Target, triosephosphate isomerase from Enterobacteriaceae: MRHPLVMGNWKLNGSRHMVHELVSNLRKELAGVAGCAVAIAPPEMYIDMAKREAEGSHIMLGAQNVDLNLSGAFTGETSAAMLKDIGAQYIIIGHSERRTYHKESDELIAKKIRGAERAGPDSGSVHR

Starting minibinder: MIRVLVTEKKGEINGISVYILRDEDDNIEQLILLDGPDPKFTVSEKDNTIYVRQGDKELEIPLD

The predicted pose of the binder on its target:
Amino acid sequence: MRHPLVMGNWKLNGSRHMVHELVSNLRKELAGVAGCAVAIAPPEMYIDMAKREAEGSHIMLGAQNVDLNLSGAFTGETSAAMLKDIGAQYIIIGHSERRTYHKESDELIAKKIRGAERAGPDSGSVHR
Amino acid sequence: MIRVLVTEKKGEINGISVYILRDEDDNIEQLILLDGPDPKFTVSEKDNTIYVRQGDKELEIPLD
């Protein structure tokens, strides 16, 4: 029997203090299971700390974005391989804010999905 | 393993956007993204419908 996954998307919010407080509080609140799996998606720079703060709990980590390239001359970007390395289990692609504010087209989103799949062992697919 | 999640907005509850995340890999995931730093929502499923609750408010998302 499977349960829904609930993921809290932090958007552009985060600090070391916020990571510690929110993860600590969430660990306490999940002591009584709510019938779903839980993940958080902090800004990429806080995923590693959040993963460490969540150790020993059921809280999973996701990323808010990913670059379509796996490596190379793409200053400032984060690859799916990097996200996998730090223990992220999910990548959000095609969020409406990225479509609106970063002009991510359906074509770019499809390329990001393909790039993320090439970093992992299995091919997911997906759309909008 | 990393799983790719594509968002589809389904509504709002208490001013927070609620999305369903679709994963076509094995057609078994019913994934919900809540836009906010604190996922203090209750989520349940019955009769092919997802119920998202916060406080006295409830959002129903038919999966068709």

All structures and binding effects here were computed rather than measured, and they may be mistaken.

## Trial 1

Together, p.Arg3Asn, p.Val6Met and p.Ile28Glu were predicted to destabilize the complex. In the binder's first strand, Arg3 had paired its backbone with target Gln89 and Ile91 and leaned on Tyr90, while Val6 had rested against target Ile113. Loop residue Ile28 had only grazed target Arg2. The mutant could not be placed reliably, and no single mutation could be blamed.

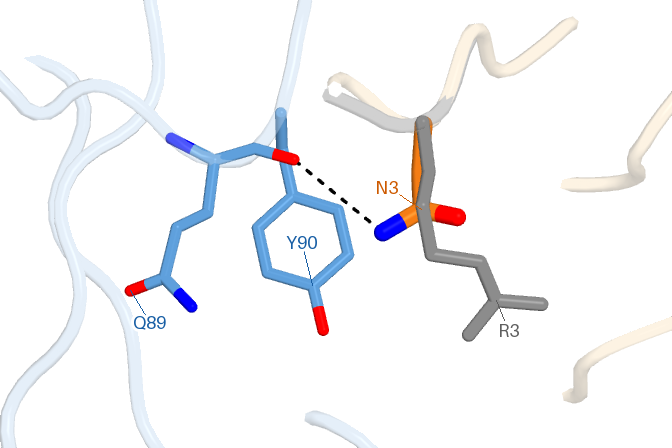
p.Arg3Asn near target Gln89 and Tyr90, with the old side chain gray, the new one orange and target residues blue. Throughout, dashed lines are the polar contacts of just the one model drawn; the discussion ignores those that don't recur across predictions.

## Trial 2

p.Glu45Gln was predicted to stabilize the complex greatly, and the mutant became the parent. In the binder's fifth strand, Glu45 had made no lasting contact. Gln45 lay against target Val33 and hydrogen-bonded to the backbone of Ala34 and Gly35. A neutral amide, able to donate and accept hydrogen bonds, plausibly suited this uncharged loop. The pose also shifted: binder Leu5 reached target Met7 and binder Asp35 drew closer to Lys11 and His95, while binder Gly36 and Pro37 gave up contacts.

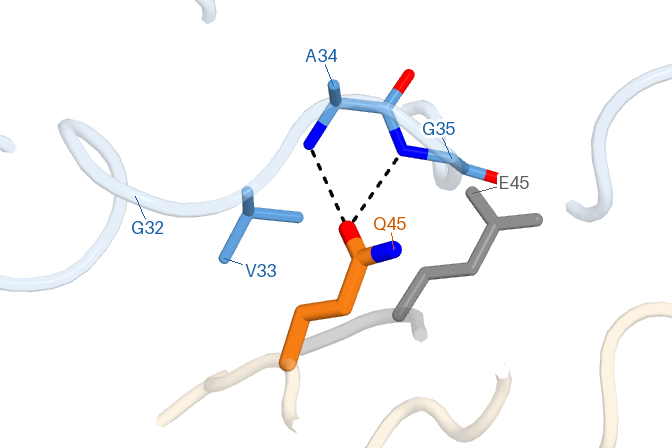
p.Glu45Gln beside target Gly32 to Gly35, with the old binder laid onto the new pose.

## Trial 3

The combination of p.Glu29Gln, p.Gln30Gly and p.Lys40His was expected to hurt. Binder residue 29 went from resting on target Arg2 to merely brushing Arg2, His3 and Pro4. Gly30 kept the fourth strand's backbone pairing with target Leu5, and His40 still met target Leu22, but binder Leu5 lost target Met7. Glycine may have loosened the strand, though it was not tested alone.

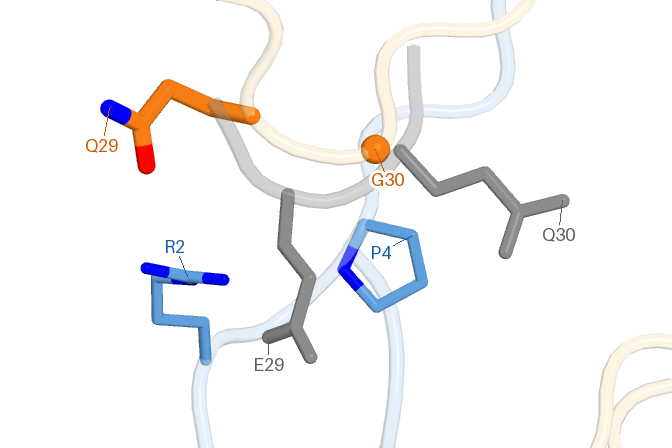
p.Gln30Gly and p.Glu29Gln near target Arg2 and Pro4.

## Trial 4

p.Ile32Leu was predicted to destabilize the complex severely. Ile32, in the binder's fourth strand, had formed backbone hydrogen bonds with target Leu5 and Met7; with leucine, no dependable binding mode emerged. Isoleucine branches at its beta carbon and favors extended backbones, so it may have held this strand in shape for pairing.

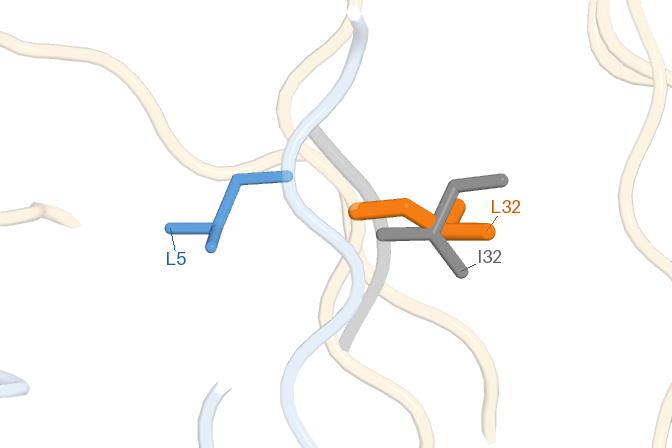
p.Ile32Leu near target Leu5.

## Trial 5

A large loss of stability was predicted for p.Val6Gln. The parent's Val6 had sat against Ile113 on a target helix, and the mutant's position on the target was uncertain. A longer, polar side chain was probably a poor substitute at this hydrophobic spot.

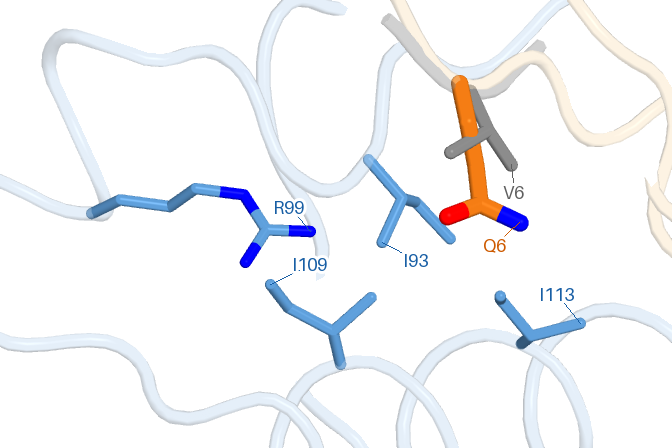
p.Val6Gln among target Ile93, Arg99, Ile109 and Ile113.

## Trial 6

p.Leu33Val was expected to hurt badly. From the fourth strand, binder Leu33 had nestled against target Met7, Asn9 and Ile92. Valine only skimmed the first two and missed Ile92, and binder Thr7 lost its packing with target His95. Valine appeared too short to fill the space, despite its taste for strands.

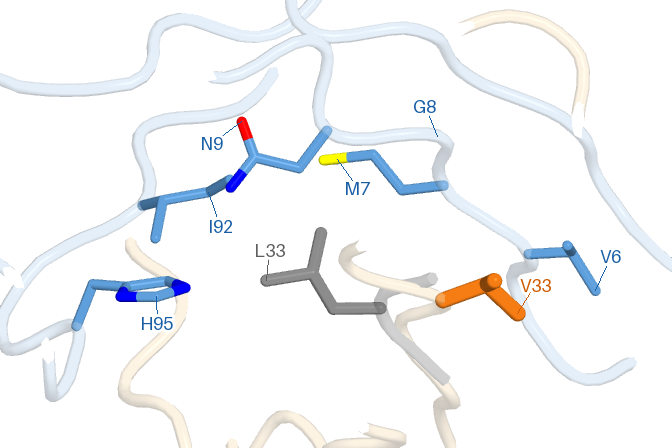
p.Leu33Val with target Val6 to Asn9, Ile92 and His95.

## Trial 7

Combining p.Glu24Lys, p.Gly36Pro and p.Lys40Phe was predicted to destabilize the complex strongly. All three lay in binder loops: Glu24 near the like charge of target Glu117, Gly36 at the fringe of target Asn9 and Lys11, and Lys40 against target Leu22. Reversing the charge at 24 might have relieved repulsion, but without a trustworthy model the effects could not be separated.

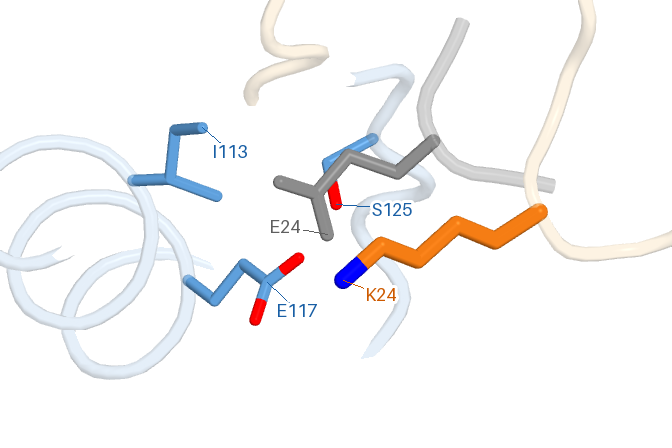
p.Glu24Lys with target Ile113, Glu117 and Ser125.

## Trial 8

p.Val6Gln, p.Ile32Leu and p.Lys40Phe together were expected to hurt considerably. Binder Gln6 only grazed target Ile93 and Ile113, Leu32 kept its backbone bonds, and Phe40 spread across target Met18, Glu21 and Leu22. Elsewhere, binder Tyr19 lost target His95 and Ser96, and binder Leu33 lost target Ile92. The wider aromatic contact did not rescue two mutations that had each hurt alone.

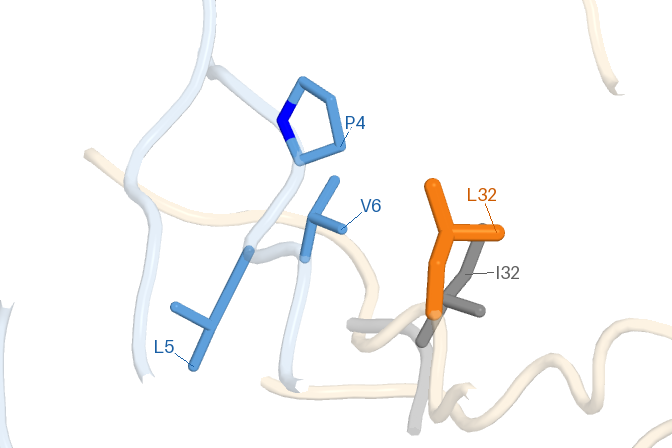
p.Ile32Leu beside target Pro4, Leu5 and Val6.

## Trial 9

Marked destabilization was predicted for p.Asp35His, p.Ile50Ala and p.Leu63Phe. Binder loop residue Asp35 had formed a salt bridge with target Lys11 and hydrogen bonds with Asn9 and His95. In a shifted pose, His35 instead lay along target Met7 to Asn9, without the salt bridge. Ala50, in the sixth strand, no longer reached target Cys36, and Phe63 traded target Pro4 and Gly35 for Met1. Any of these losses could have contributed.

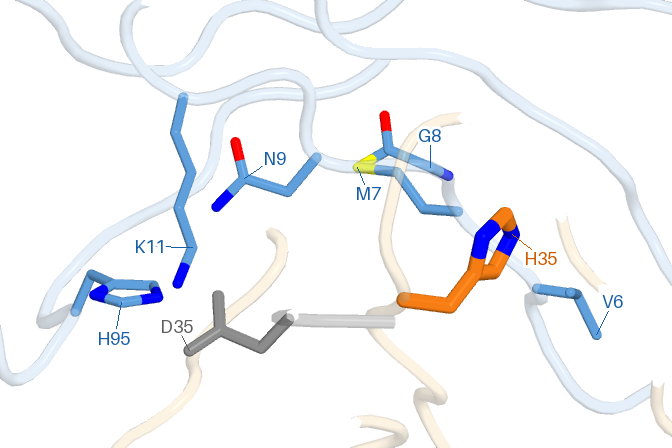
p.Asp35His with target Val6 to Asn9, Lys11 and His95.

## Trial 10

On its own, p.Lys40Phe was expected to hurt. Lysine had touched target Leu22, whereas phenylalanine also covered target Met18 and Glu21. Binder Ile50 gained target Gly35, but binder Pro39 lost Leu22. The ring may have displaced its neighbor from the target helix, so more contact at one position did not mean a better design.

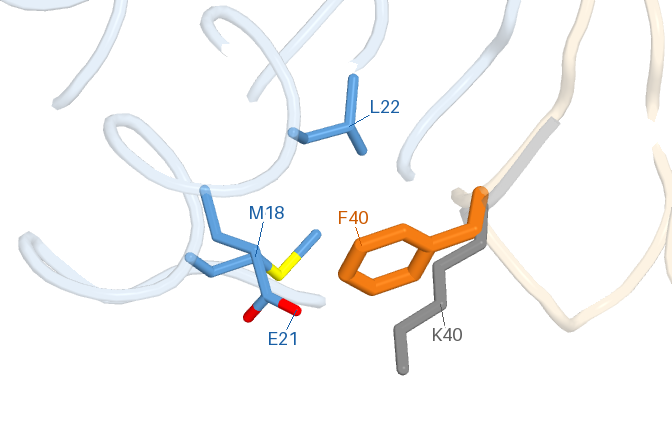
p.Lys40Phe against target Met18, Glu21 and Leu22.

## Trial 11

p.Gly36Pro was predicted to destabilize the complex heavily. Binder Gly36 had made only glancing contact with target Asn9 and Lys11, yet the mutant found no convincing placement. Proline restricts the backbone and lacks an amide hydrogen, so the loop beside Asp35 probably needed a conformation that glycine allowed.

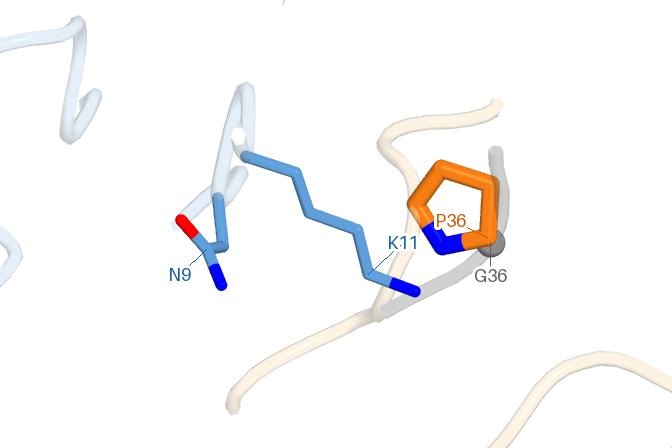
p.Gly36Pro near target Asn9 and Lys11.

## Trial 12

Jointly, p.Met1Phe, p.Lys9Gly and p.Glu29Gln were predicted to stabilize the complex, and all three passed into the new parent. Binder residue 1 left target Pro121 and lightly brushed Lys84, Ala88 and Gln89. Residue 9 had no stable contact before or after. Gln29 extended its contact from target Arg2 to His3 and Pro4 and paired its backbone with His3, while binder Ile28 gained target Leu5.

Closer pairing with the target's N-terminus may have outweighed losses such as binder Val4 leaving target Ile113. Gln29 could not be credited alone, however, and it had also appeared in the unfavorable trial 3.

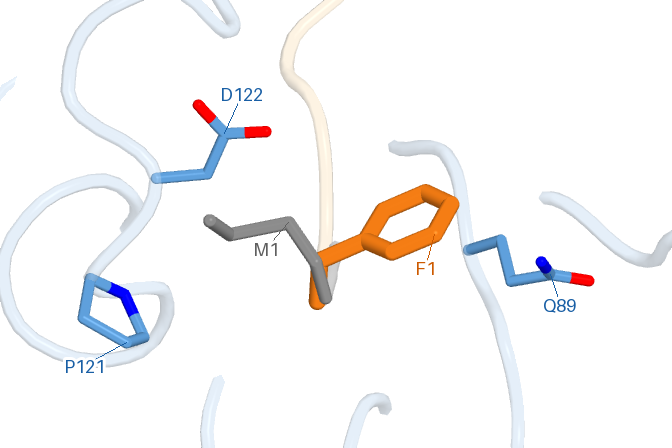
p.Met1Phe near target Gln89, Pro121 and Asp122.

## Trial 13

p.Phe1Leu, p.Asp23Glu and p.Asp26Phe were together expected to hurt. Binder residue 1 remained peripheral. Glu23 lacked the contact Asp23 had made with target His127, and Phe26 surrendered a salt bridge to target Arg2. Binder Ile28 and Gln29 also slipped off target Pro4. The aspartates may have anchored this binder loop, although neither was tested separately.

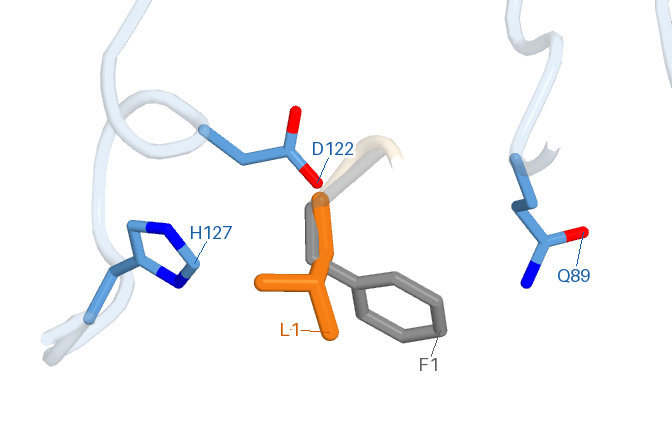
p.Phe1Leu near target Gln89, Asp122 and His127.

## Trial 14

In the new parent, p.Ile32Leu was again predicted to destabilize the complex, though less severely. Backbone bonds to target Leu5 and Met7 survived, and binder Val4 and Tyr19 gained contacts, but binder Gln29 lost its pairing and packing with target His3. This fit a subtle change in strand shape, without proving one.

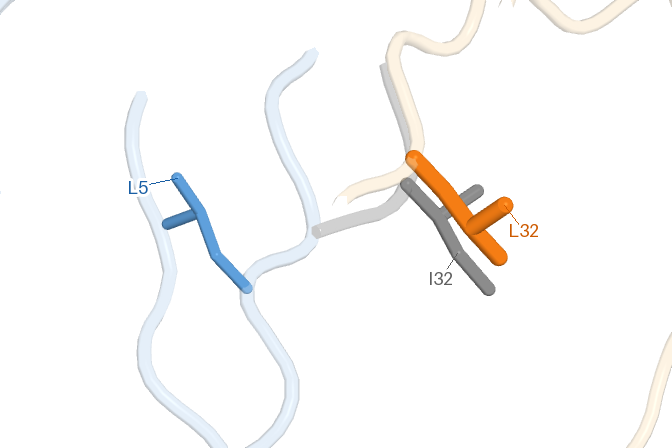
p.Ile32Leu next to target Leu5.

## Trial 15

The set p.Ile28Ser, p.Leu33Tyr and p.Gln45Ile was expected to hurt greatly. Binder Ser28 lost the hydrophobic contact with target Pro4 and Leu5. Tyr33 retained leucine's partners and added a hydrogen bond to target Asn9. Ile45 still met target Val33 but, having no polar side chain, lost the bonds to Ala34 and Gly35. The losses at 28 and 45 offered plausible explanations, though tyrosine's bulk could not be excluded.

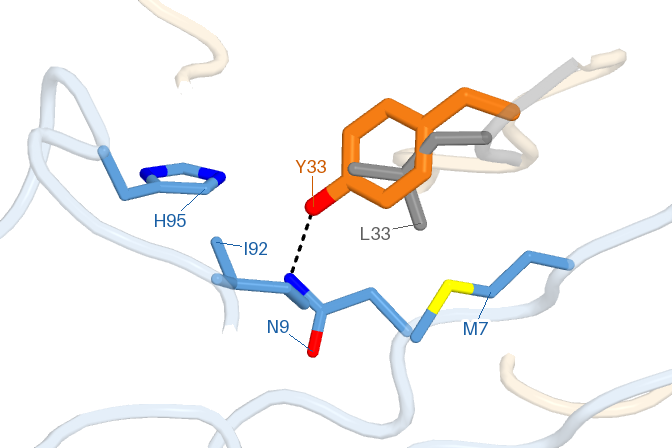
p.Leu33Tyr among target Met7, Asn9, Ile92 and His95.

## Trial 16

Repeating p.Gly36Pro gave another prediction of strong destabilization. Binder Pro36 lost even glycine's faint contact with target Asn9 and Lys11, and distant binder Gln29 lost its packing with target His3 and Pro4. Small gains elsewhere did not compensate. Backbone freedom again seemed more important here than direct contact.

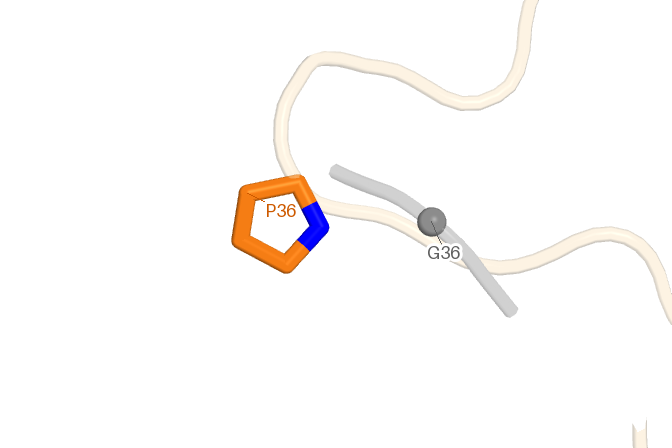
p.Gly36Pro, with the old binder laid onto the new pose and no target residue close enough to draw.

## Trial 17

p.Lys40Phe was once more expected to hurt. Lys40 had by now only grazed target Leu22, and phenylalanine covered Met18, Glu21 and Leu22. Binder Pro39, however, lost target Asn13 and Leu22, and binder Gln29 lost packing with target His3. As in trial 10, the ring seemed to gain its place at the proline's expense.

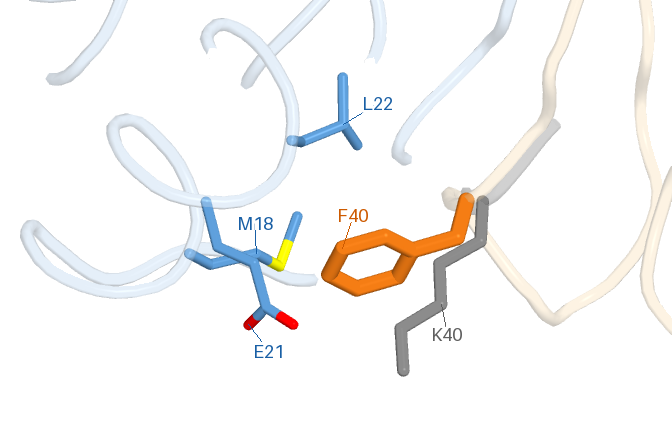
p.Lys40Phe beside target Met18, Glu21 and Leu22.

## Trial 18

Destabilization was predicted for p.Val6Lys, p.Glu24Asp and p.Gln45Glu in combination. Binder Val6 had contacted target Ile113 and Arg128 and paired with the backbone of His127; lysine kept only weak contacts around Ile113. Asp24 lost the parent's salt bridge to target Arg128 and sat near the like-charged Glu117. Glu45 retained glutamine's contacts, so those bonds did not require an amide, and contacts alone did not fully explain glutamine's advantage in trial 2.

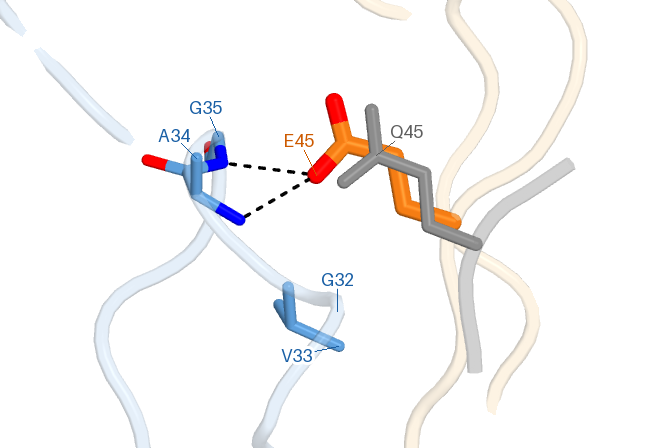
p.Gln45Glu beside target Gly32 to Gly35.

## Trial 19

Alone, p.Glu24Lys was expected to hurt. Binder Glu24 had formed a salt bridge with target Arg128, whereas lysine merely brushed target Pro121. Binder Ile28 also lost target Pro4 and Leu5. Reversing the charge probably removed an attraction that had helped position this loop.

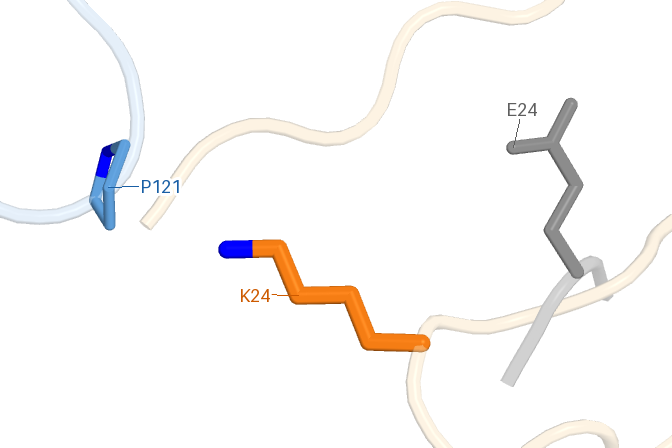
p.Glu24Lys near target Pro121, with the old binder laid onto the new pose.

## The best design

The parent from trial 12, carrying p.Met1Phe, p.Lys9Gly, p.Glu29Gln and p.Glu45Gln, was the best overall. Its interface was modelled with confidence, and its complex was predicted to be much more stable than the starting one.

Final sequence: FIRVLVTEGKGEINGISVYILRDEDDNIQQLILLDGPDPKFTVSQKDNTIYVRQGDKELEIPLD

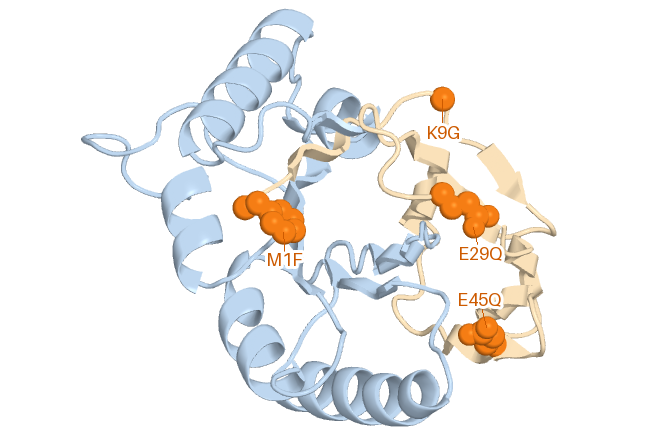
The final complex, with the target pale blue, the binder pale orange and side chains that differ from the start as orange spheres.

## What the target wanted

The predictions favored a binder that paired its strands with the target's: binder residues 3 to 7 along target Gln89 to Ile93 and Ser125 to His127, and binder residues 29 to 34 along target His3 to Asn9. Within those strands, they preferred hydrophobic Val6 against target Ile113, beta-branched Ile32, and Leu33 long enough to reach target Ile92.

Outside them, the predictions favored neutral, polar Gln45 at the target's Val33 to Gly35 loop, flexible Gly36, and acidic Glu24 facing target Arg128. Support for binder Asp26 near target Arg2, Asp35 near target Lys11, hydrophobic Ile28 and Ile50, and the Phe1, Gly9 and Gln29 set came only from combined mutations.

The predictions argued against a long polar side chain at binder position 6, lysine at 24, leucine at 32, valine at 33, proline at 36 and phenylalanine at 40.